# Substitutions in a minibinder against the CsiE PRD domain

The target is the PRD domain of stationary phase-inducible protein CsiE from Escherichia coli.

Target sequence: QRDRQLRQSIKRLVNHFRELGNVRFYDEQGLCDQLYTHLAQALNRSLFAIGIDNTLPEEFARLYPRLVRTTRAALAGFESEYGVHLSDEESGLVAVIFGAWLMQENDL

Starting binder sequence: MIAFLLRLTKRYLDKVEERVEDKEIVERKKKEFKELKAYAEKKLAEAEGKENRREVISELLNLIFDAIFDNIAISTAAKIKAAQ

Here is the predicted structure of the unmutated complex.
Amino acid sequence: QRDRQLRQSIKRLVNHFRELGNVRFYDEQGLCDQLYTHLAQALNRSLFAIGIDNTLPEEFARLYPRLVRTTRAALAGFESEYGVHLSDEESGLVAVIFGAWLMQENDL
Amino acid sequence: MIAFLLRLTKRYLDKVEERVEDKEIVERKKKEFKELKAYAEKKLAEAEGKENRREVISELLNLIFDAIFDNIAISTAAKIKAAQ
């Protein structure tokens, strides 16, 4: 089923992020679930060339430039699998998701 | 981070308020956000210095991201409808 394929692609995305960032996640299932929710919608939006609003605060990108770069790099394989290029707004939300789950693990 | 995510939720809720014509939907989403914010603040305060803090944060992340993505979906659908 296509949903199983997307969940497998998300596991590969998370693995790639872990390798690039040399990090671990406390609640990887929750991370994958939230990535699935966002990316299922983001792929549909990309298919129809629909953009989302740019509401990401500038402060997030200034505080975590490596997170944003690592996220974009980790997404390359996922984008290739689906033949899309996610907008900066979409990839920025992916970075926020990764950052939120990452901060659980390194919150000390 | 929780405070940042609540602000992000509110920013997308503002787009829902701007674009959605059905006022019952808008008022429901506004009430849900007020309840979510109050719940998150209470749970964080209760978990301060306790062993279950990570589980509380995980719960809040799931709830808050669900709200973010729901607001994005609703506001985007309204934008598309208005363009038709």
């Amino acid at each position: 089923q296509r949903d199983r394929q997307l969940r497998q692609s998300i596991k590969r995305l998370v693995n790639h992020f872990r390798e690039l960032g040399n990090v671990r996640f406390y609640d990887e299932q929750g991370l994958c679930d939230q990535l699935y929710t966002h990316l299922a919608q983001a792929l549909n939006r990309s298919l129809f060339a629909i953009g989302i609003d740019n509401t990401l605060p500038e402060e997030f990108a200034r505080l975590y430039p490596r997170l944003v770069r690592t996220t974009r790099a980790a997404l390359a394989g996922f984008e290739s699998e689906y033949g899309v290029h996610l907008s900066d707004e979409e990839s920025g939300l992916v970075a926020v998701i990764f950052g939120a789950w990452l901060m659980q693990e390194n919150d000390l | 981070m929780i405070a940042f995510l609540l602000r992000l939720t509110k920013r997308y809720l503002d787009k829902v308020e701007e674009r959605v014509e059905d006022k019952e939907i808008v008022e429901r989403k506004k009430k849900e956000f007020k309840e979510l914010k109050a719940y998150a603040e209470k749970k964080l305060a209760e978990a301060e210095g306790k062993e279950n803090r990570r589980e509380v944060i995980s719960e809040l992340l799931n709830l808050i991201f669900d709200a973010i993505f729901d607001n994005i979906a609703i506001s985007t659908a309204a934008k598309i409808k208005a363009a038709q």

None of these binders has been made or assayed; structures and binding effects alike are predictions.

## Round 1: S75L

The prediction flags S75L as a possible no-op for affinity. S75, on the binder's third helix, has no stable partner, and leucine only grazes target D53, a carboxylate with little to offer a hydrophobic side chain. The starting design remains the parent.

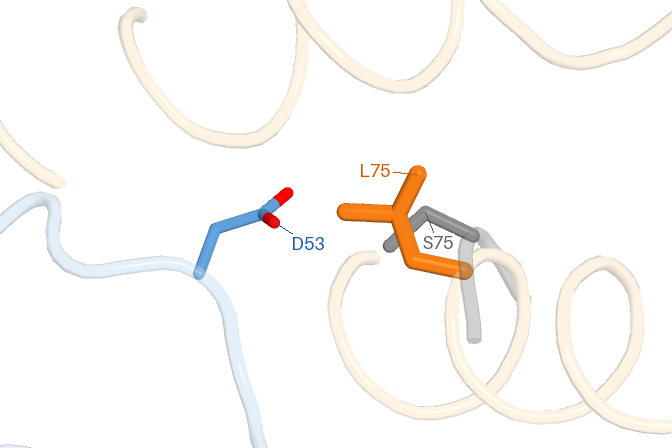
S75L beside target D53, with the old side chain in gray, the new one in orange and the target in blue. The close-ups each come from a single predicted structure, whose polar contacts are dashed; the discussion ignores those that don't recur across predictions.

## Round 2: R11H, Y12L and N62R

With R11H, Y12L and N62R, predicted binding stays about where it was. On helix 1, R11 and Y12 hydrogen-bond to target T55, and Y12 also to the backbone of target D53. Those bonds go: H11 just brushes target N54, while L12 still rests against T55. On helix 3, position 62 stays marginal. New hydrogen bonds from binder M1 and R53 to target D107 may offset the losses. The parent is unchanged.

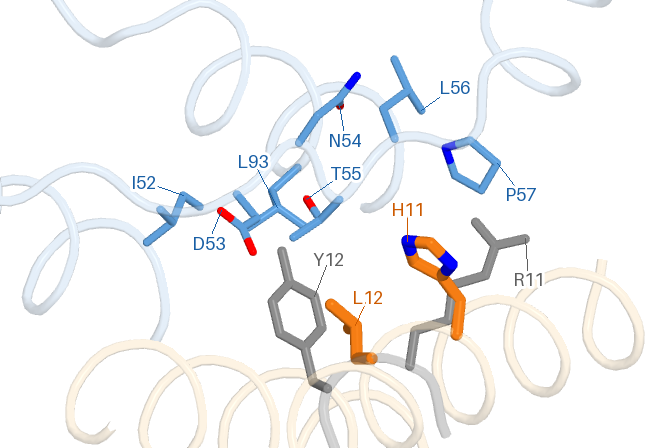
Y12L and R11H along the target stretch from I52 to P57.

## Round 3: F69H and I72Q

Within the binding face of helix 3, F69H and I72Q together favor binding in the model. F69 lies against target T37, H38 and I97. Histidine keeps the first two and adds hydrogen bonds to the side chain and backbone of target Q34, while its own backbone bonds to target Q41. Q72 trades packing against target I52 for glancing contacts, and binder T76 now engages target R45.

A polar ring plausibly suits these mostly polar neighbors, though this round cannot divide the credit. Both substitutions go into the new parent.

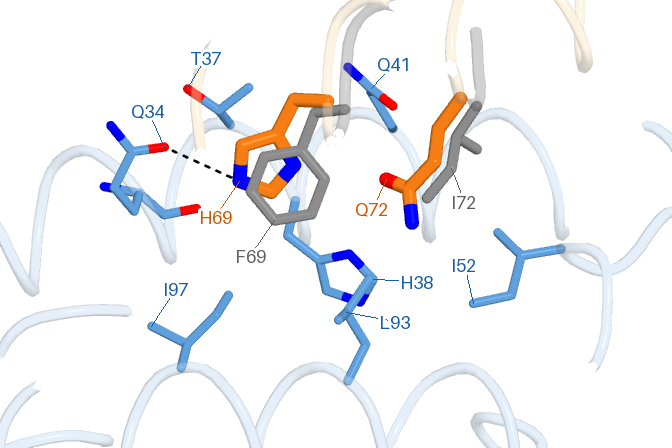
F69H and I72Q among target Q34, T37, H38, Q41, I52 and I97.

## Round 4: D66N, Q72I and A73S

Relative to the parent, D66N, Q72I and A73S are expected to be slightly beneficial for binding. N66 keeps the aspartate's hydrogen bond to target Q34 without the charge, I72 recovers its packing against target I52, and S73 loses the alanine's faint contact with target Q41. Binder S58 gains a hydrogen bond to target Q104, while binder N62 and H69 each lose one to Q34. No single cause stands out, and all three substitutions are carried forward.

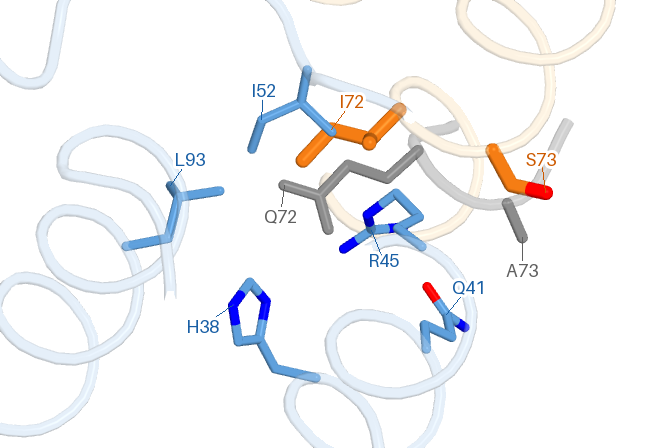
Q72I and A73S with target H38, Q41, R45, I52 and L93.

## Round 5: H69F

H69F is flagged as making little difference to predicted affinity. The hydrogen bond to target Q34 disappears, but phenylalanine lies against Q34 and I97 as well as T37 and H38 of the target. In this background, the extra packing seems to pay for the lost bond. The parent keeps H69.

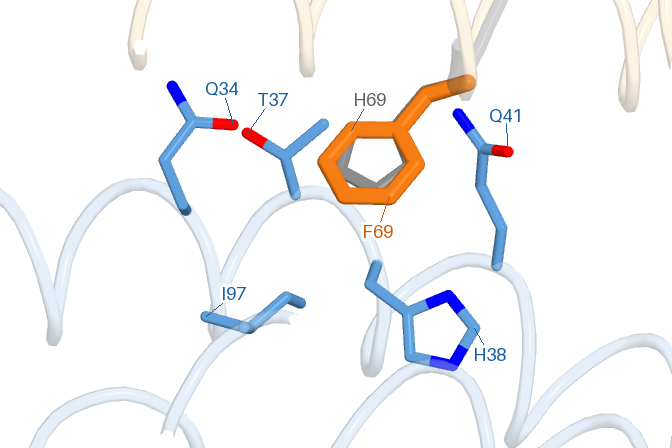
H69F with target Q34, T37, H38, Q41 and I97.

## Round 6: L61M

What happens with L61M is that computed binding goes down. L61, on helix 3, sits against target A100 and W101. Methionine keeps both and reaches target Q104, but binder R54 and I57 lose their contacts with Q104, and binder I72 comes off target I52. The longer, more flexible chain may displace its neighbors and cost more to order. L61 stays.

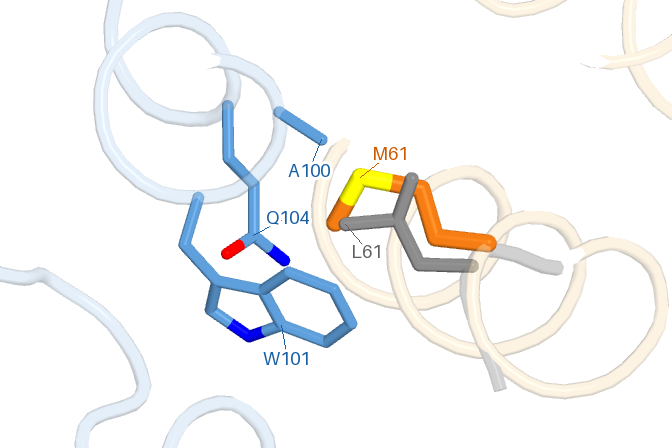
L61M against target A100, W101 and Q104.

## Round 7: R19E

R19E, on helix 1, slightly favors binding in the prediction. It removes a salt bridge to target D53, and the glutamate finds no lasting partner, so the local contacts do not explain the gain. Along helix 3, binder R53, L61 and T76 gain packing against target D107, Q104 and R45 respectively, while two hydrogen bonds to Q104 and the packing on target I52 are lost. The binder may be settling a little differently. E19 joins the parent.

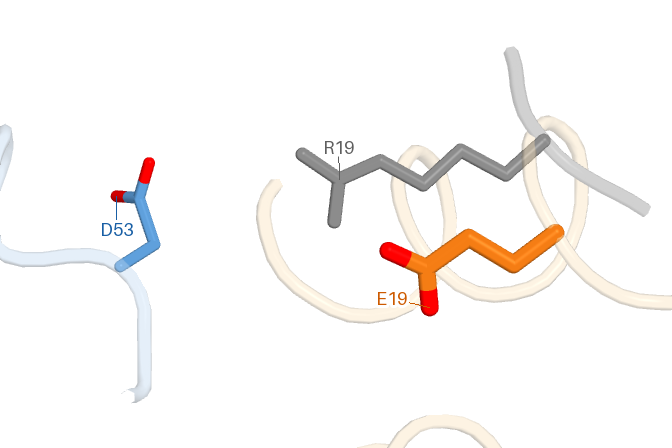
R19E and target D53.

## Round 8: F4L and I80V

F4L and I80V are predicted to be detrimental to binding compared with the parent. On helix 1, F4 spans target L56, F60 and V96, and leucine no longer reaches V96. Near the end of helix 3, I80 covers target F48 and I50, and valine holds only I50. Binder R53 also loses its salt bridge to target D107. Each substitution trims a hydrophobic contact, so either could be responsible. Neither is kept.

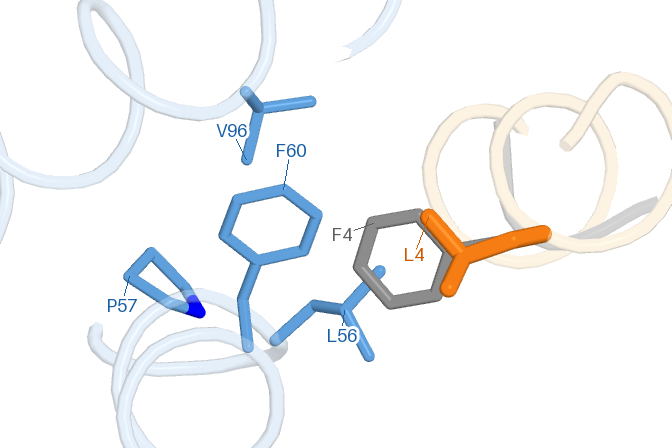
F4L with target L56, P57, F60 and V96.

## Round 9: I2Y, S73T and I80F

The model flags an affinity loss for I2Y, S73T and I80F. Y2 leaves target L108 to hydrogen-bond with target D107, T73 gains a hydrogen bond to target Q41, and F80 covers target F48 and I50 as isoleucine does. The cost may lie elsewhere: binder Y12 and K15 lose contacts with target D53, and binder S58 loses its bond to target D27. The parent stands.

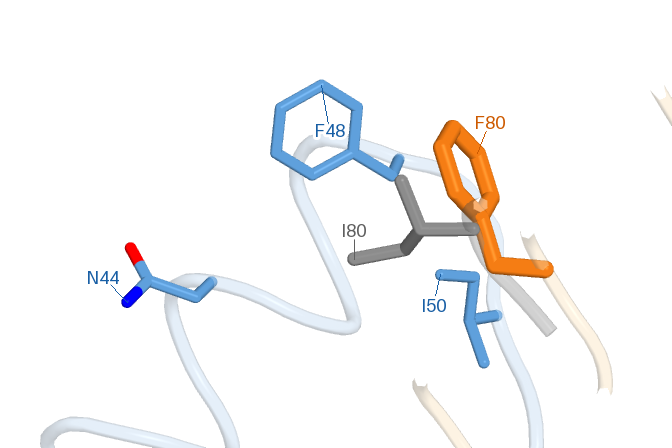
I80F beside target N44, F48 and I50.

## Round 10: R54N

With R54N, modelled binding essentially stays put. Binder R54, early in helix 3, leans on target Y26 and forms a salt bridge with target E105. Asparagine keeps Y26, drops the bridge and makes a backbone hydrogen bond to target Q104. That charge pair appears dispensable, but with nothing gained the parent retains R54.

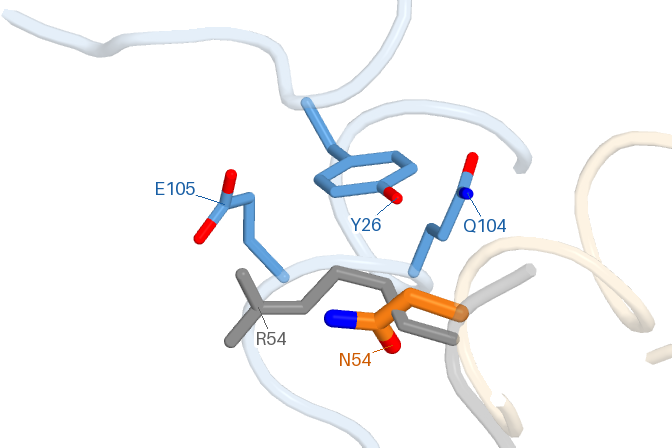
R54N with target Y26, Q104 and E105.

## Round 11: N71H, I72Q and S73N

Side by side on helix 3, N71H, I72Q and S73N probably disfavor binding, according to the model. Little changes locally: position 71 still has no stable partner, while 72 and 73 only skim the target around Q41. Farther off, binder R53 loses its salt bridge to target D107 as binder M1 and I2 bond to that residue, and binder Y12 loses its bond to the target D53 backbone. The contacts point to no particular culprit, and the set is dropped.

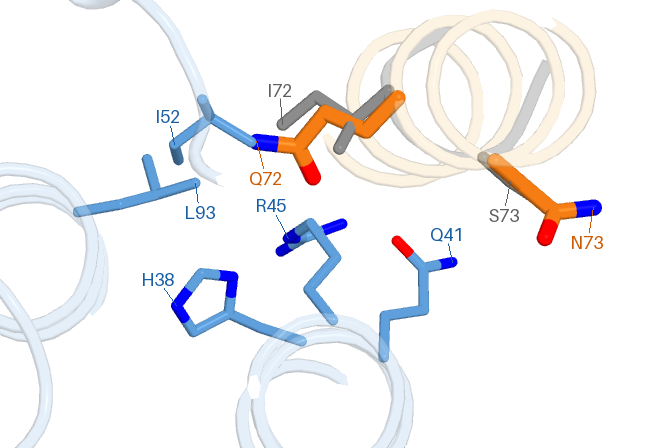
I72Q and S73N near target H38, Q41, R45, I52 and L93.

## Round 12: N62E

Against the parent, N62E is expected to be detrimental to binding. Binder N62 lightly contacts target D27, G30, Q34 and W101, whereas glutamate retains only a brush with Q34. Repulsion from D27 is a reasonable inference, and it fits the apparent tolerance of arginine here in round 2, although that came with other substitutions. N62 is retained.

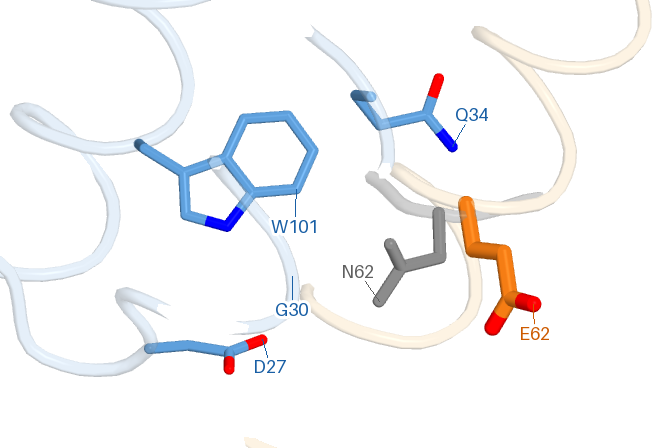
N62E among target D27, G30, Q34 and W101.

## Round 13: R7N, R54S and K79M

The flag on R7N, R54S and K79M is a predicted loss of affinity. Each removes a positive charge and a polar link: the R7 salt bridge to target E59, the R54 salt bridge to target E105, and the K79 hydrogen bond to the backbone of target G51. Packing against target L56, Y26 and I50 survives. Round 10 suggests that the E105 bridge alone matters little, but serine itself, the other substitutions or their sum could be to blame. None is adopted.

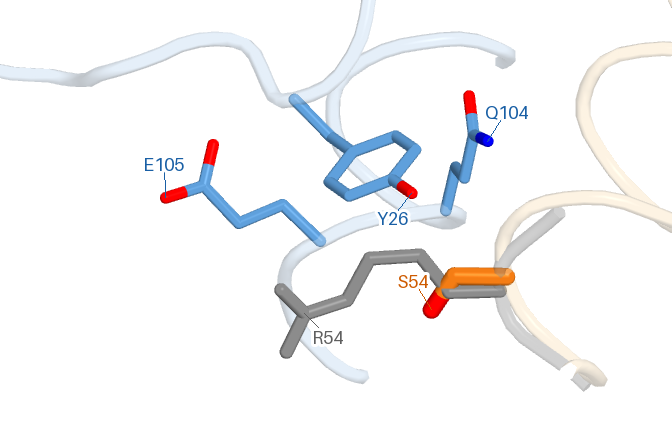
R54S with target Y26, Q104 and E105.

## Round 14: H69F

When H69F is made in the current parent, predicted binding goes down. Here H69 hydrogen-bonds to both the side chain and the backbone of target Q34. Phenylalanine gives up both for wider packing that takes in target L93 and I97. In round 5, before R19E, there is no bond to the Q34 backbone to lose, which may explain why the same substitution is neutral there. H69 stays.

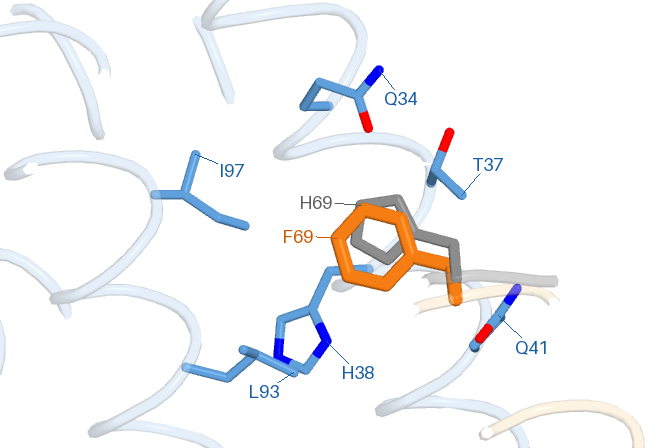
H69F with target Q34, T37, H38, Q41, L93 and I97.

## Round 15: I72Q

At the binding face of helix 3, I72Q slightly favors predicted binding. In this parent I72 only skims target Q41, R45, I52 and L93, so there is little packing to sacrifice. Glutamine is just as loosely engaged, adding a touch on target H38, but hydrogen bonds appear from the binder H69 backbone to Q41 and from binder T76 to R45. Both also accompany I72Q in round 3, suggesting an indirect benefit, though one that other substitutions can mask, as rounds 4 and 11 imply. Q72 is kept.

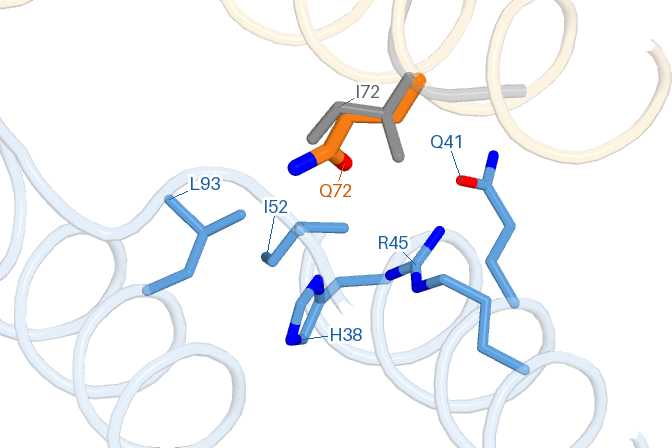
I72Q with target H38, Q41, R45, I52 and L93.

## The design with R19E, D66N, F69H, I72Q and A73S

The best design overall carries these five substitutions. It is predicted to bind far better than the start, and its interface is modelled with confidence.

Final sequence: MIAFLLRLTKRYLDKVEEEVEDKEIVERKKKEFKELKAYAEKKLAEAEGKENRREVISELLNLIFNAIHDNQSISTAAKIKAAQ

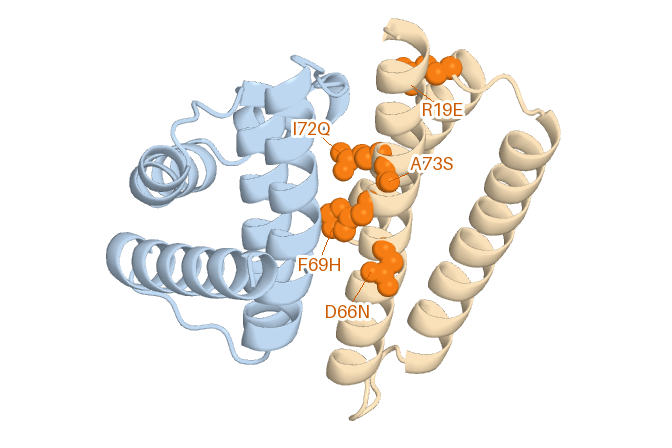
The whole final complex, with the target in pale blue, the binder in pale orange and side chains that differ from the start as orange spheres.

## What this target wants from a binder

The predictions favor hydrophobic anchors on both contacting helices: binder F4 against target L56, F60 and V96; binder L61 and F65 around target A100 and W101; and binder I80 against target F48 and I50. F65 is never varied, so its role rests on contacts alone.

Between the helix 3 anchors, they favor neutral polar side chains. Binder N62, N66 and H69 hydrogen-bond to target Q34, binder T76 bonds to target R45, and glutamine has a slight edge at binder position 72. Basic binder residues supply further links: R7, R11 and R53 pair with target E59, D53 and D107, and binder K79 reaches the target G51 backbone. Not every salt bridge earns its place, since those from binder R19 and R54 can go without predicted cost.

The predictions argue against methionine at binder position 61, glutamate at 62, and phenylalanine at 69 where histidine holds both the side chain and backbone of target Q34. They also disfavor, as combinations, shrinking F4 and I80, enlarging positions 2, 73 and 80, and stripping the charges from R7, R54 and K79.